The target was a MarR family transcriptional regulator from Pseudomonadota.

Target sequence: MQLIYARESNADVPHGLIHLMSRTNMAIWQLITQRTSSLGGLTGMQASVLLLLACRQSMTSVDLAREYKLYPSGITRLIDRLVSRGLIQRVPCERDRRVTYLLATRDGKETASQLPSVFDGAYAILFDGMNEKDIDALKRCLRHMLLNARAAEELSNSPVNQSFLT

Starting minibinder: GLTAKSTKAAIKALENAFENKEVSAKDALEIVKEIHEAYDSDDELLRSTSDSIDEYIELEFKHLETIIRAYGGDDDN

The predicted pose of the binder on its target:
């Protein structure tokens, strides 16, 4: 039997799990920020974006907004801060002038090289007191939920929907 | 006002109103949008707000939107 946080009402199916997952995510970013702030004053999300761009060739701001689930204005401010600090740069796409790619600069890659150890420190704090069995179980549950969510999304994008009524 | 404190207070008040069923999911999502637009348009707030506070406030907006969508809109069909 799967245990889920339940609402007060007697018959309510548990609804607190989504609230708990959302608050946990926020707490994780705050913990990461706490640790990355000592590295040049970066927020955790700024640091995460910088590391992602240093590891990949390039991404667009739309890609980043989708990856981090931020409002467009929020991702724009985050990008502007990284650009103003000389850690990333904007490069226009030759094929489509509406598209701008984001790349880590040389200074950005150097800063990014220090981030894995900082993140590992945050993860060690986050998982303290949890054994491997608990962590593995959490991973399995989260992966199962992601598969279910993706399967539901695939059904809404069926060939009927792809004939473009979506 | 649209200070960081005022924005956090507005977000919390809306969450409470939604959880107490004082506002529908549809109306709550619209009010979230309005609060976010007011936050975005406050040049003085953003000039004086640290990056970490701005990031936290954006996360609070997404949390509230997540809660409203998870517990409200689907059930109104």
């Amino acid at each position: 039997m799967q245990l889920i946080y339940a609402r007060e009402s007697n018959a309510d199916v548990p609804h607190g799990l989504i609230h708990l997952m959302s608050r946990t995510n926020m707490a994780i970013w705050q913990l990461i920020t706490q640790r990355t702030s000592s590295l040049g004053g970066l927020t955790g999300m700024q640091a995460s974006v910088l590391l992602l761009l240093a590891c990949r060739q390039s991404m667009t701001s739309v890609d980043l907004a989708r990856e981090y689930k931020l409002y467009p204005s929020g991702i724009t401010r985050l990008i502007d801060r990284l650009v103003s600090r000389g850690l990333i740069q904007r490069v226009p796409c030759e094929r489509d002038r509406r598209v701008t790619y984001l790349l880590a600069t040389r200074d950005g890659k150097e800063t990014a090289s220090q981030l894995p150890s900082v993140f590992d420190g945050a993860y060690a704090i986050l998982f303290d007191g949890m054994n491997e069995k608990d962590i593995d179980a959490l991973k399995r549950c989260l992966r199962h939920m992601l598969l279910n969510a993706r399967a539901a999304e695939e059904l809404s994008n069926s060939p009927v929907n792809q004939s473009f009524l979506t | 006002g649209l200070t960081a404190k005022s924005t956090k207070a507005a977000i919390k008040a809306l969450e409470n109103a939604f959880e107490n069923k004082e506002v529908s999911a549809k109306d709550a999502l619209e009010i979230v949008k309005e609060i976010h637009e007011a936050y975005d348009s406050d040049d003085e707030l953003l000039r004086s707000t640290s990056d970490s506070i701005d990031e936290y406030i954006e996360l609070e907006f997404k949390h509230l939107e997540t809660i409203i969508r998870a517990y409200g809109g689907d059930d109104d069909n």

All structures and binding effects described here were computed, and none was measured.

The first variant was K5E+E65Y. Binder K5 had no stable contact with the target, while E65 hydrogen-bonded to target Y71. Predicted affinity rose, and this became the parent sequence. The new Y65 packed against target Y71, E5 made no steady contact, and binder D54 gained packing and a salt bridge with target R81. The aromatic contact or the extra charge pair may have helped, but the two mutations were not tested separately.

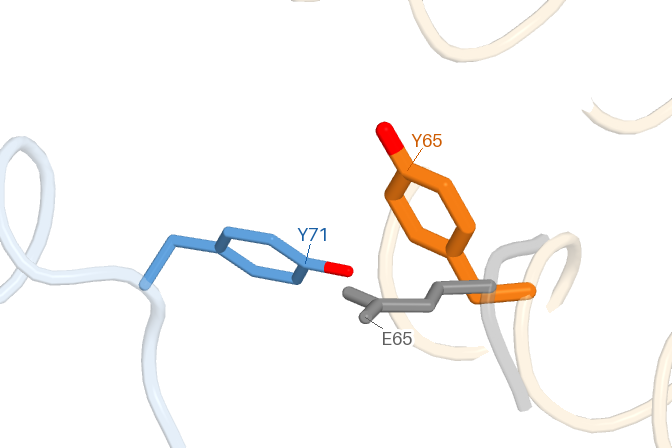
E65Y beside target Y71, with the old side chain in gray, the new one in orange and the target in blue. Here and below, any dashes link polar atoms that lie close in one sampled model; the description keeps to bonds found in a majority of the models.

In I67F+N77D, binder I67 had rested against target H19, and N77 was a loop residue with no lasting contact. The pair was expected to reduce affinity sharply, so the parent stayed. F67 still packed on H19, and D77 made no steady contact. A phenyl ring may be too bulky for this spot, though the contacts did not clearly explain so large a drop.

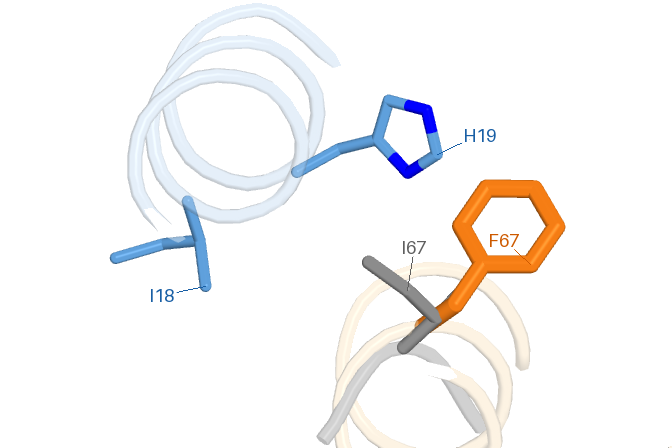
I67F with target I18 and H19.

Next came E19Y+D51V+R69A. Binder E19 had hydrogen-bonded to target H19, and R69 only grazed target Y71. D51 had hydrogen-bonded to target Q46 and formed salt bridges with R81 and R85. The variant ranked far worse and was dropped, with no reliable binding pose. Valine can neither accept a hydrogen bond through its side chain nor balance two arginines, making D51V a plausible cause among the three.

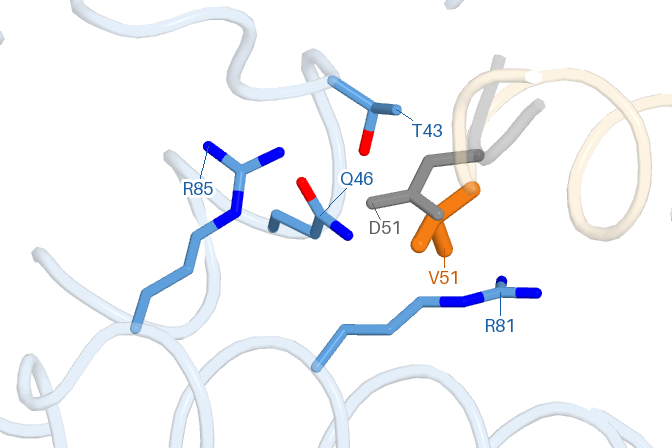
D51V overlaid on the parent pose, with target T43, Q46, R81 and R85.

Y39E+E55D+K62Y changed a binder tyrosine that brushed target R77, a glutamate that hydrogen-bonded to target T43 and the backbone of M45, and a lysine that bonded to the backbone of target Y68. Predicted affinity fell steeply, and the parent was kept. The complex could not be modelled with confidence. Aspartate keeps the charge of E55 but is one carbon shorter, so it may have fallen short of its partners, although either other mutation could have contributed.

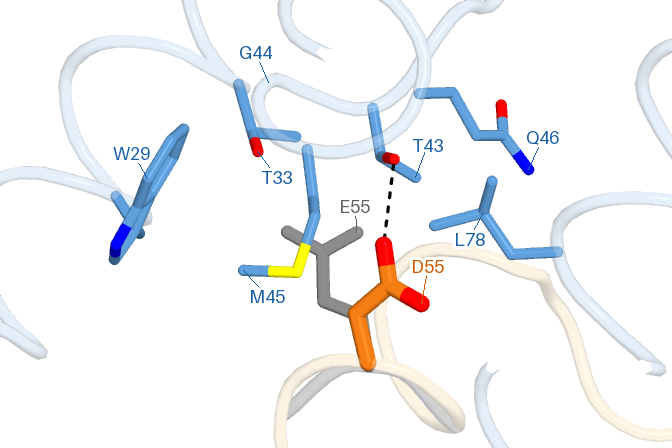
E55D among target W29, T33, T43, G44, M45, Q46 and L78.

E15D+E19N+I67L made three fairly conservative swaps. Binder E15 had formed a salt bridge with target R23, while E19 and I67 both contacted target H19. The combination was predicted to be strongly deleterious and was discarded. D15 barely reached target M1 and R23, and N19 only skimmed target A6, though L67 still packed on H19. Shortening the glutamates probably cost affinity in the model by removing both the salt bridge and the hydrogen bond.

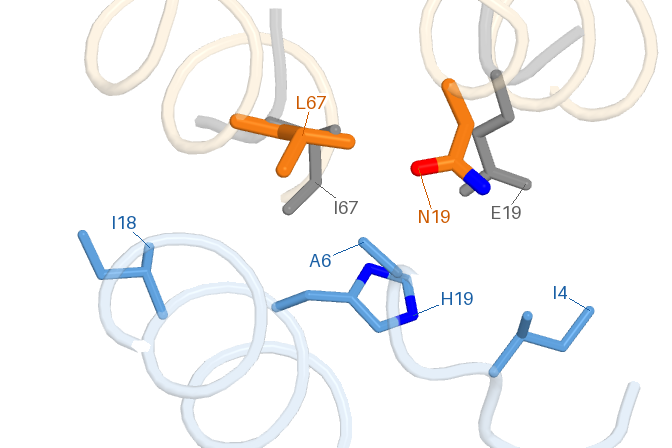
E19N and I67L with target I4, A6, I18 and H19.

In F18L+D51L+Y56R, binder F18 had no steady target contact, D51 sat with target Q46, R81 and R85, and Y56 lay against target Q30. This ranked much worse than the parent and was not kept. No dependable pose emerged. As with valine, leucine at 51 offered nothing to a polar, positive pocket, and R56 added positive charge toward an already arginine-rich surface. Either could account for the loss.

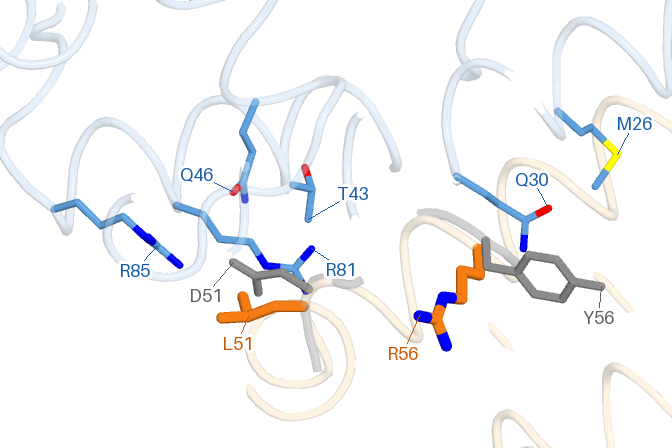
D51L and Y56R overlaid on the parent pose, with target M26, Q30, T43, Q46, R81 and R85.

E19I+H36Y+E60N followed. Binder E19 had bonded to target H19, H36 packed on target Y71, and E60 paired with target R23 while lying against M26. A large fall in predicted affinity left the parent in place. The binder's placement was uncertain, so new contacts could not be read. Removing two acids from the H19 and R23 region was a reasonable suspect, and the effect of Y36 could not be separated from theirs.

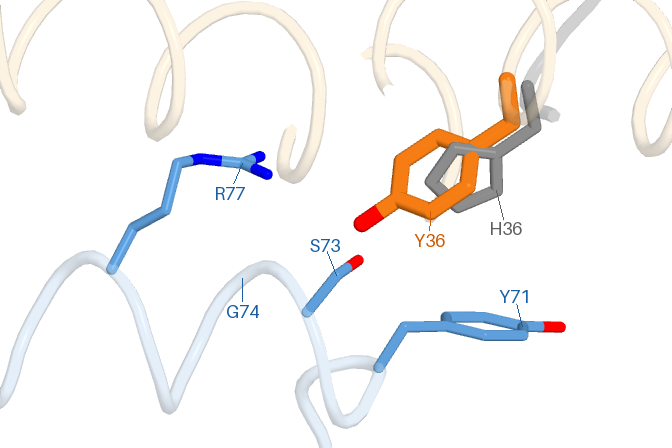
H36Y overlaid on the parent pose, with target Y71, S73, G74 and R77.

Of the binder residues changed in K21A+L46R+N77A, only L46 had a steady contact, packing on target R77. The variant was expected to reduce affinity greatly and was set aside. Neither alanine engaged the target. R46 still packed on target R77 but brought a positive charge right beside it, so repulsion was the likeliest explanation.

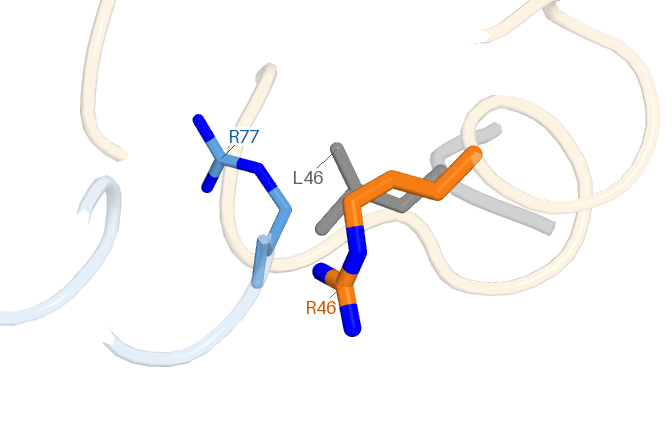
L46R next to target R77.

E55F+L59I+Y65F altered three residues on the binder's fourth helix. E55 had bonded to target T43 and M45, L59 packed on target M26 and W29, and Y65 on target Y71. It ranked far below the parent, which was retained, and gave no trustworthy pose. Phenylalanine could not supply the hydrogen bonds of E55. Isoleucine, which branches close to the backbone, may also have fitted the hydrophobic patch less well than leucine.

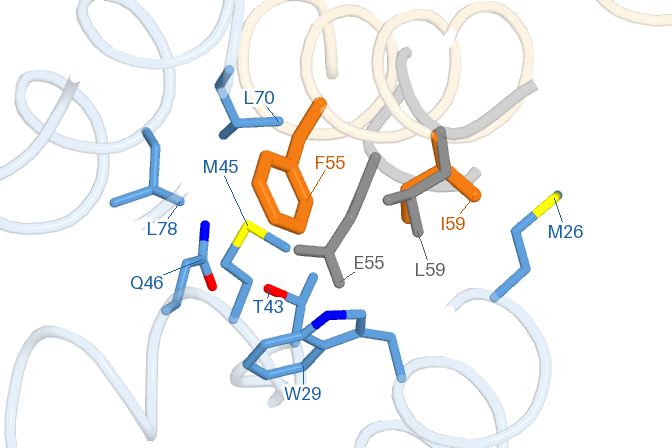
E55F and L59I overlaid on the parent pose, with target M26, W29, T43, M45, Q46, L70 and L78.

D40Q+E55I replaced two binder acids. D40 had hydrogen-bonded to target S73 and formed a salt bridge with R77, and E55 had its contacts with target T43 and M45. Predicted affinity dropped heavily, and the mutations were not carried forward. The model found no convincing arrangement of the two chains. Glutamine cannot form a salt bridge and the isoleucine side chain cannot hydrogen-bond, so two polar anchors were probably weakened together.

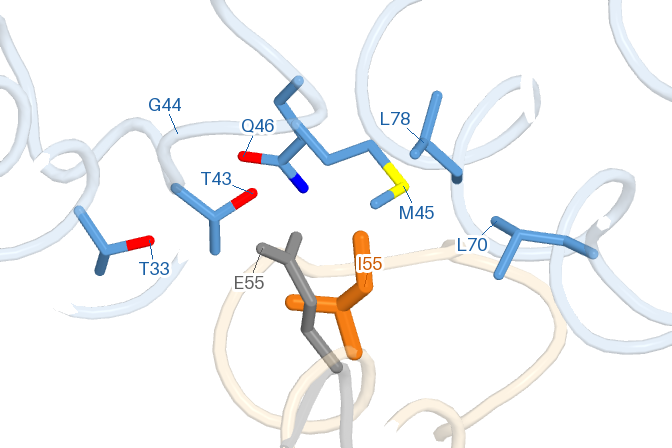
E55I overlaid on the parent pose, with target T33, T43, G44, M45, Q46, L70 and L78.

D51E+A70L lengthened the binder aspartate that bridged target R81 and R85 and enlarged the alanine that packed on target I18. The pair was predicted to be highly deleterious, leaving the parent unchanged. The pose shifted. E51 kept the bond to Q46 and the salt bridge to R85 but lost the one to R81, while L70 still touched I18. The right charge may not have been enough at 51 without the right length, though the larger residue at 70 could also have displaced the helix.

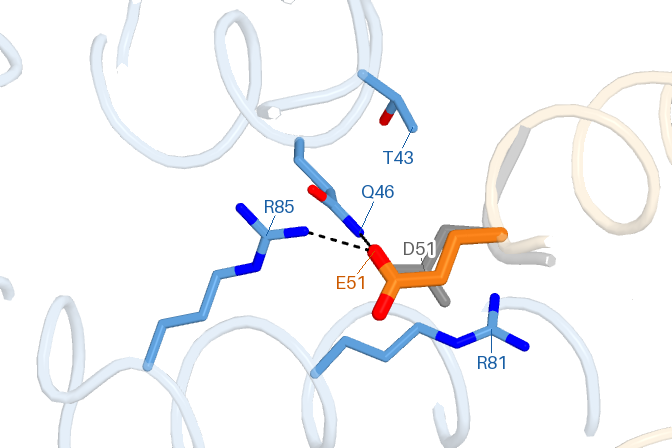
D51E with target T43, Q46, R81 and R85.

In F18K+E19W+E58Y, binder F18 had no persistent target contact, E19 bonded to target H19, and E58 formed a salt bridge with target R77. The variant ranked far worse and was rejected. Its pose was too uncertain to interpret. Trading two interacting acids for large aromatics may have been responsible, and lysine in place of a hydrophobic residue could have disturbed the binder's own fold.

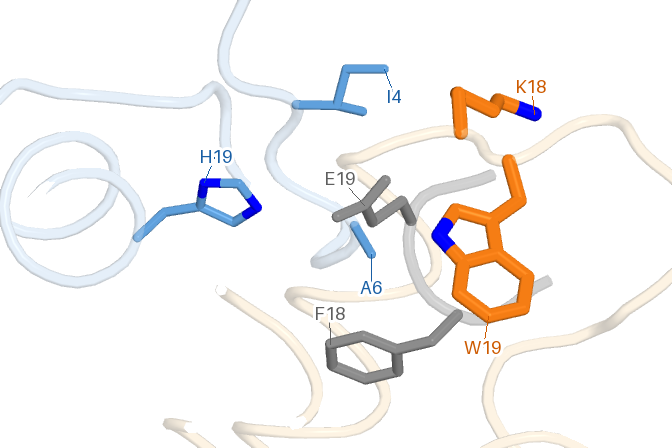
E19W and F18K overlaid on the parent pose, with target I4, A6 and H19.

T7V+H36Y+Y65E changed binder T7, which had no steady contact, and H36 and Y65, which both packed on target Y71. It was expected to enhance affinity and became the new parent sequence. In a shifted pose, Y36 packed on target Y71, the restored E65 both packed on and hydrogen-bonded to it, and binder K62 joined them. V7 made no steady contact. Fuller enclosure of the target tyrosine may explain the gain, though no single mutation could be credited.

The result also showed that tyrosine at 65 was dispensable and that Y36 was tolerated. Binder E55 lost its contacts with target M45 here, as it had in several poorly ranked variants, so that loss alone was unlikely to explain their results.

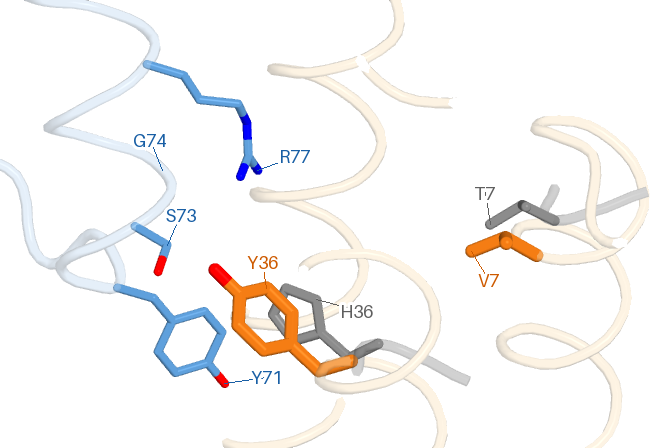
H36Y and T7V, with target Y71, S73, G74 and R77.

On this parent, Y56H+E58P+I67L again altered the fourth helix. Binder Y56 had packed on target M26 and Q30, E58 lay against target G74 and paired with R77, and I67 touched target H19. Predicted affinity fell a long way, and the variant was abandoned. No credible pose was obtained. Proline probably did the most harm, since it removes the charge and tends to kink a helix, here the one carrying most of the interface.

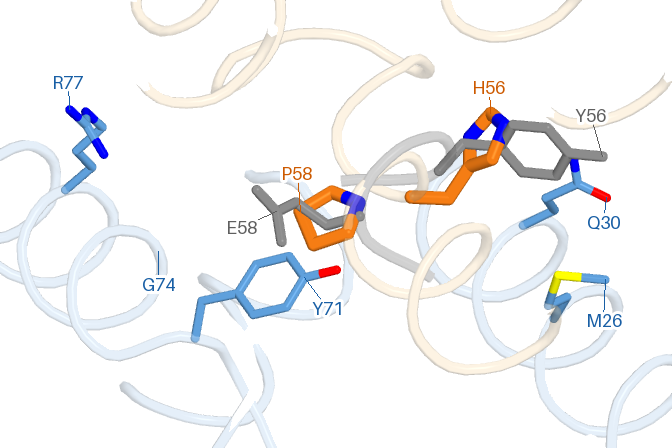
E58P and Y56H with target M26, Q30, Y71, G74 and R77.

E19P+Y39M involved two binder residues with only glancing contacts in this parent, E19 with target V13 and H19, and Y39 with target R77. It ranked much worse and was not adopted. There was no well-defined pose, and such faint contacts did not explain the result. Proline may have disrupted the first helix, or Y39 may have been supporting the binder's fold.

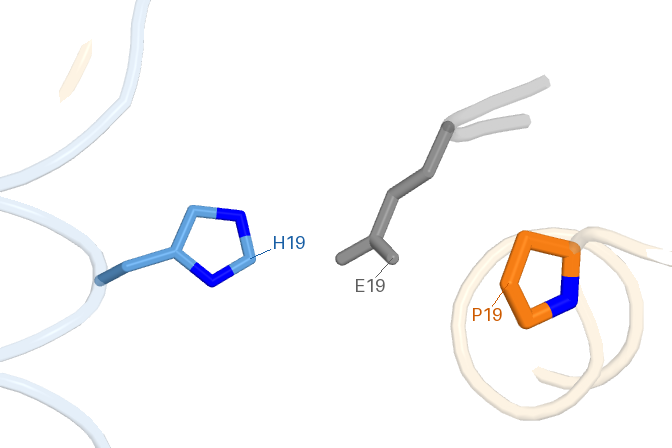
E19P overlaid on the parent pose, with target H19.

In Y36M+A70L, binder Y36 had packed on target Y71 and A70 on target I18. The pair was predicted to be deleterious, though less severely than the other rejected variants, and the parent stood. Both new residues kept those partners, but the binder's own Y71 lost its packing on target I18 and its hydrogen bonds to the backbone of I18 and H19. Leucine may have crowded its neighbor away, consistent with the earlier A70L variant, and methionine may have been a poorer partner for the target's tyrosine.

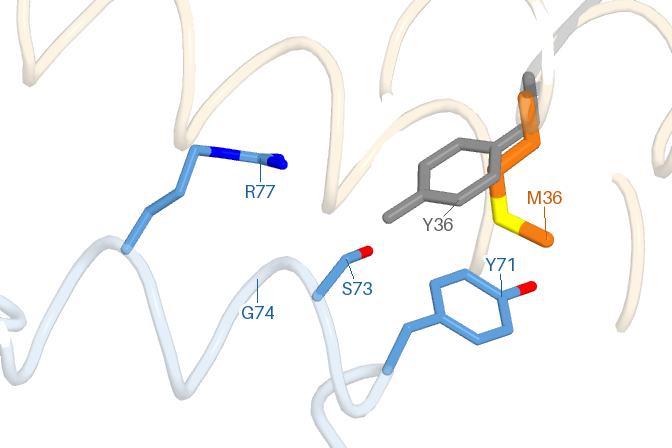
Y36M with target Y71, S73, G74 and R77.

The best design overall was the parent produced by T7V+H36Y+Y65E, which differed from the start by K5E+T7V+H36Y. It ranked far better than the starting minibinder, and its interface was predicted with confidence.

Final sequence: GLTAESVKAAIKALENAFENKEVSAKDALEIVKEIYEAYDSDDELLRSTSDSIDEYIELEFKHLETIIRAYGGDDDN

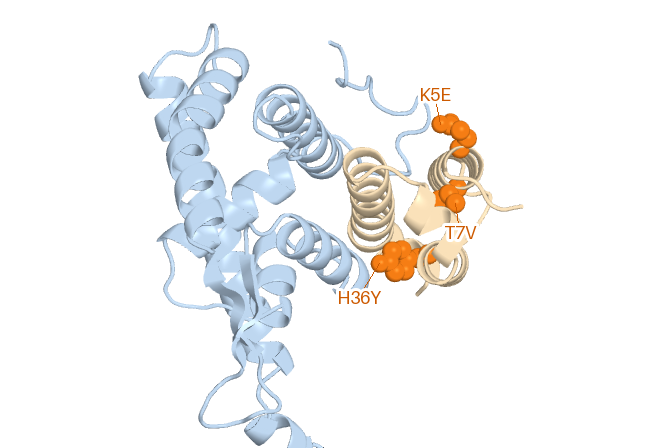
The final complex, with the target in pale blue, the binder in pale orange and the side chains that differ from the start as orange spheres.

The predictions favored a binder that met this target's arginines with acids: D40, D54 and E58 at target R77, D51 and D54 at R81, D51 at R85, and E15 and E60 at R23. Length seemed to matter too, with aspartate preferred at binder 51 and glutamate at 55, where it hydrogen-bonded to target T43. Between these polar sites, binder Y56, L59 and H63 covered target M26, with L59 also reaching W29 and M45. Binder Y36, K62 and E65 surrounded target Y71, while I67, a small A70 and the binder's Y71 fitted against target I18 and H19.

The predictions disfavored neutralizing or resizing the interface acids, placing a positive charge beside target R77, adding bulk at binder 67 or 70, and putting proline in a helix. Because every variant combined mutations, these preferences remain inferences about individual positions.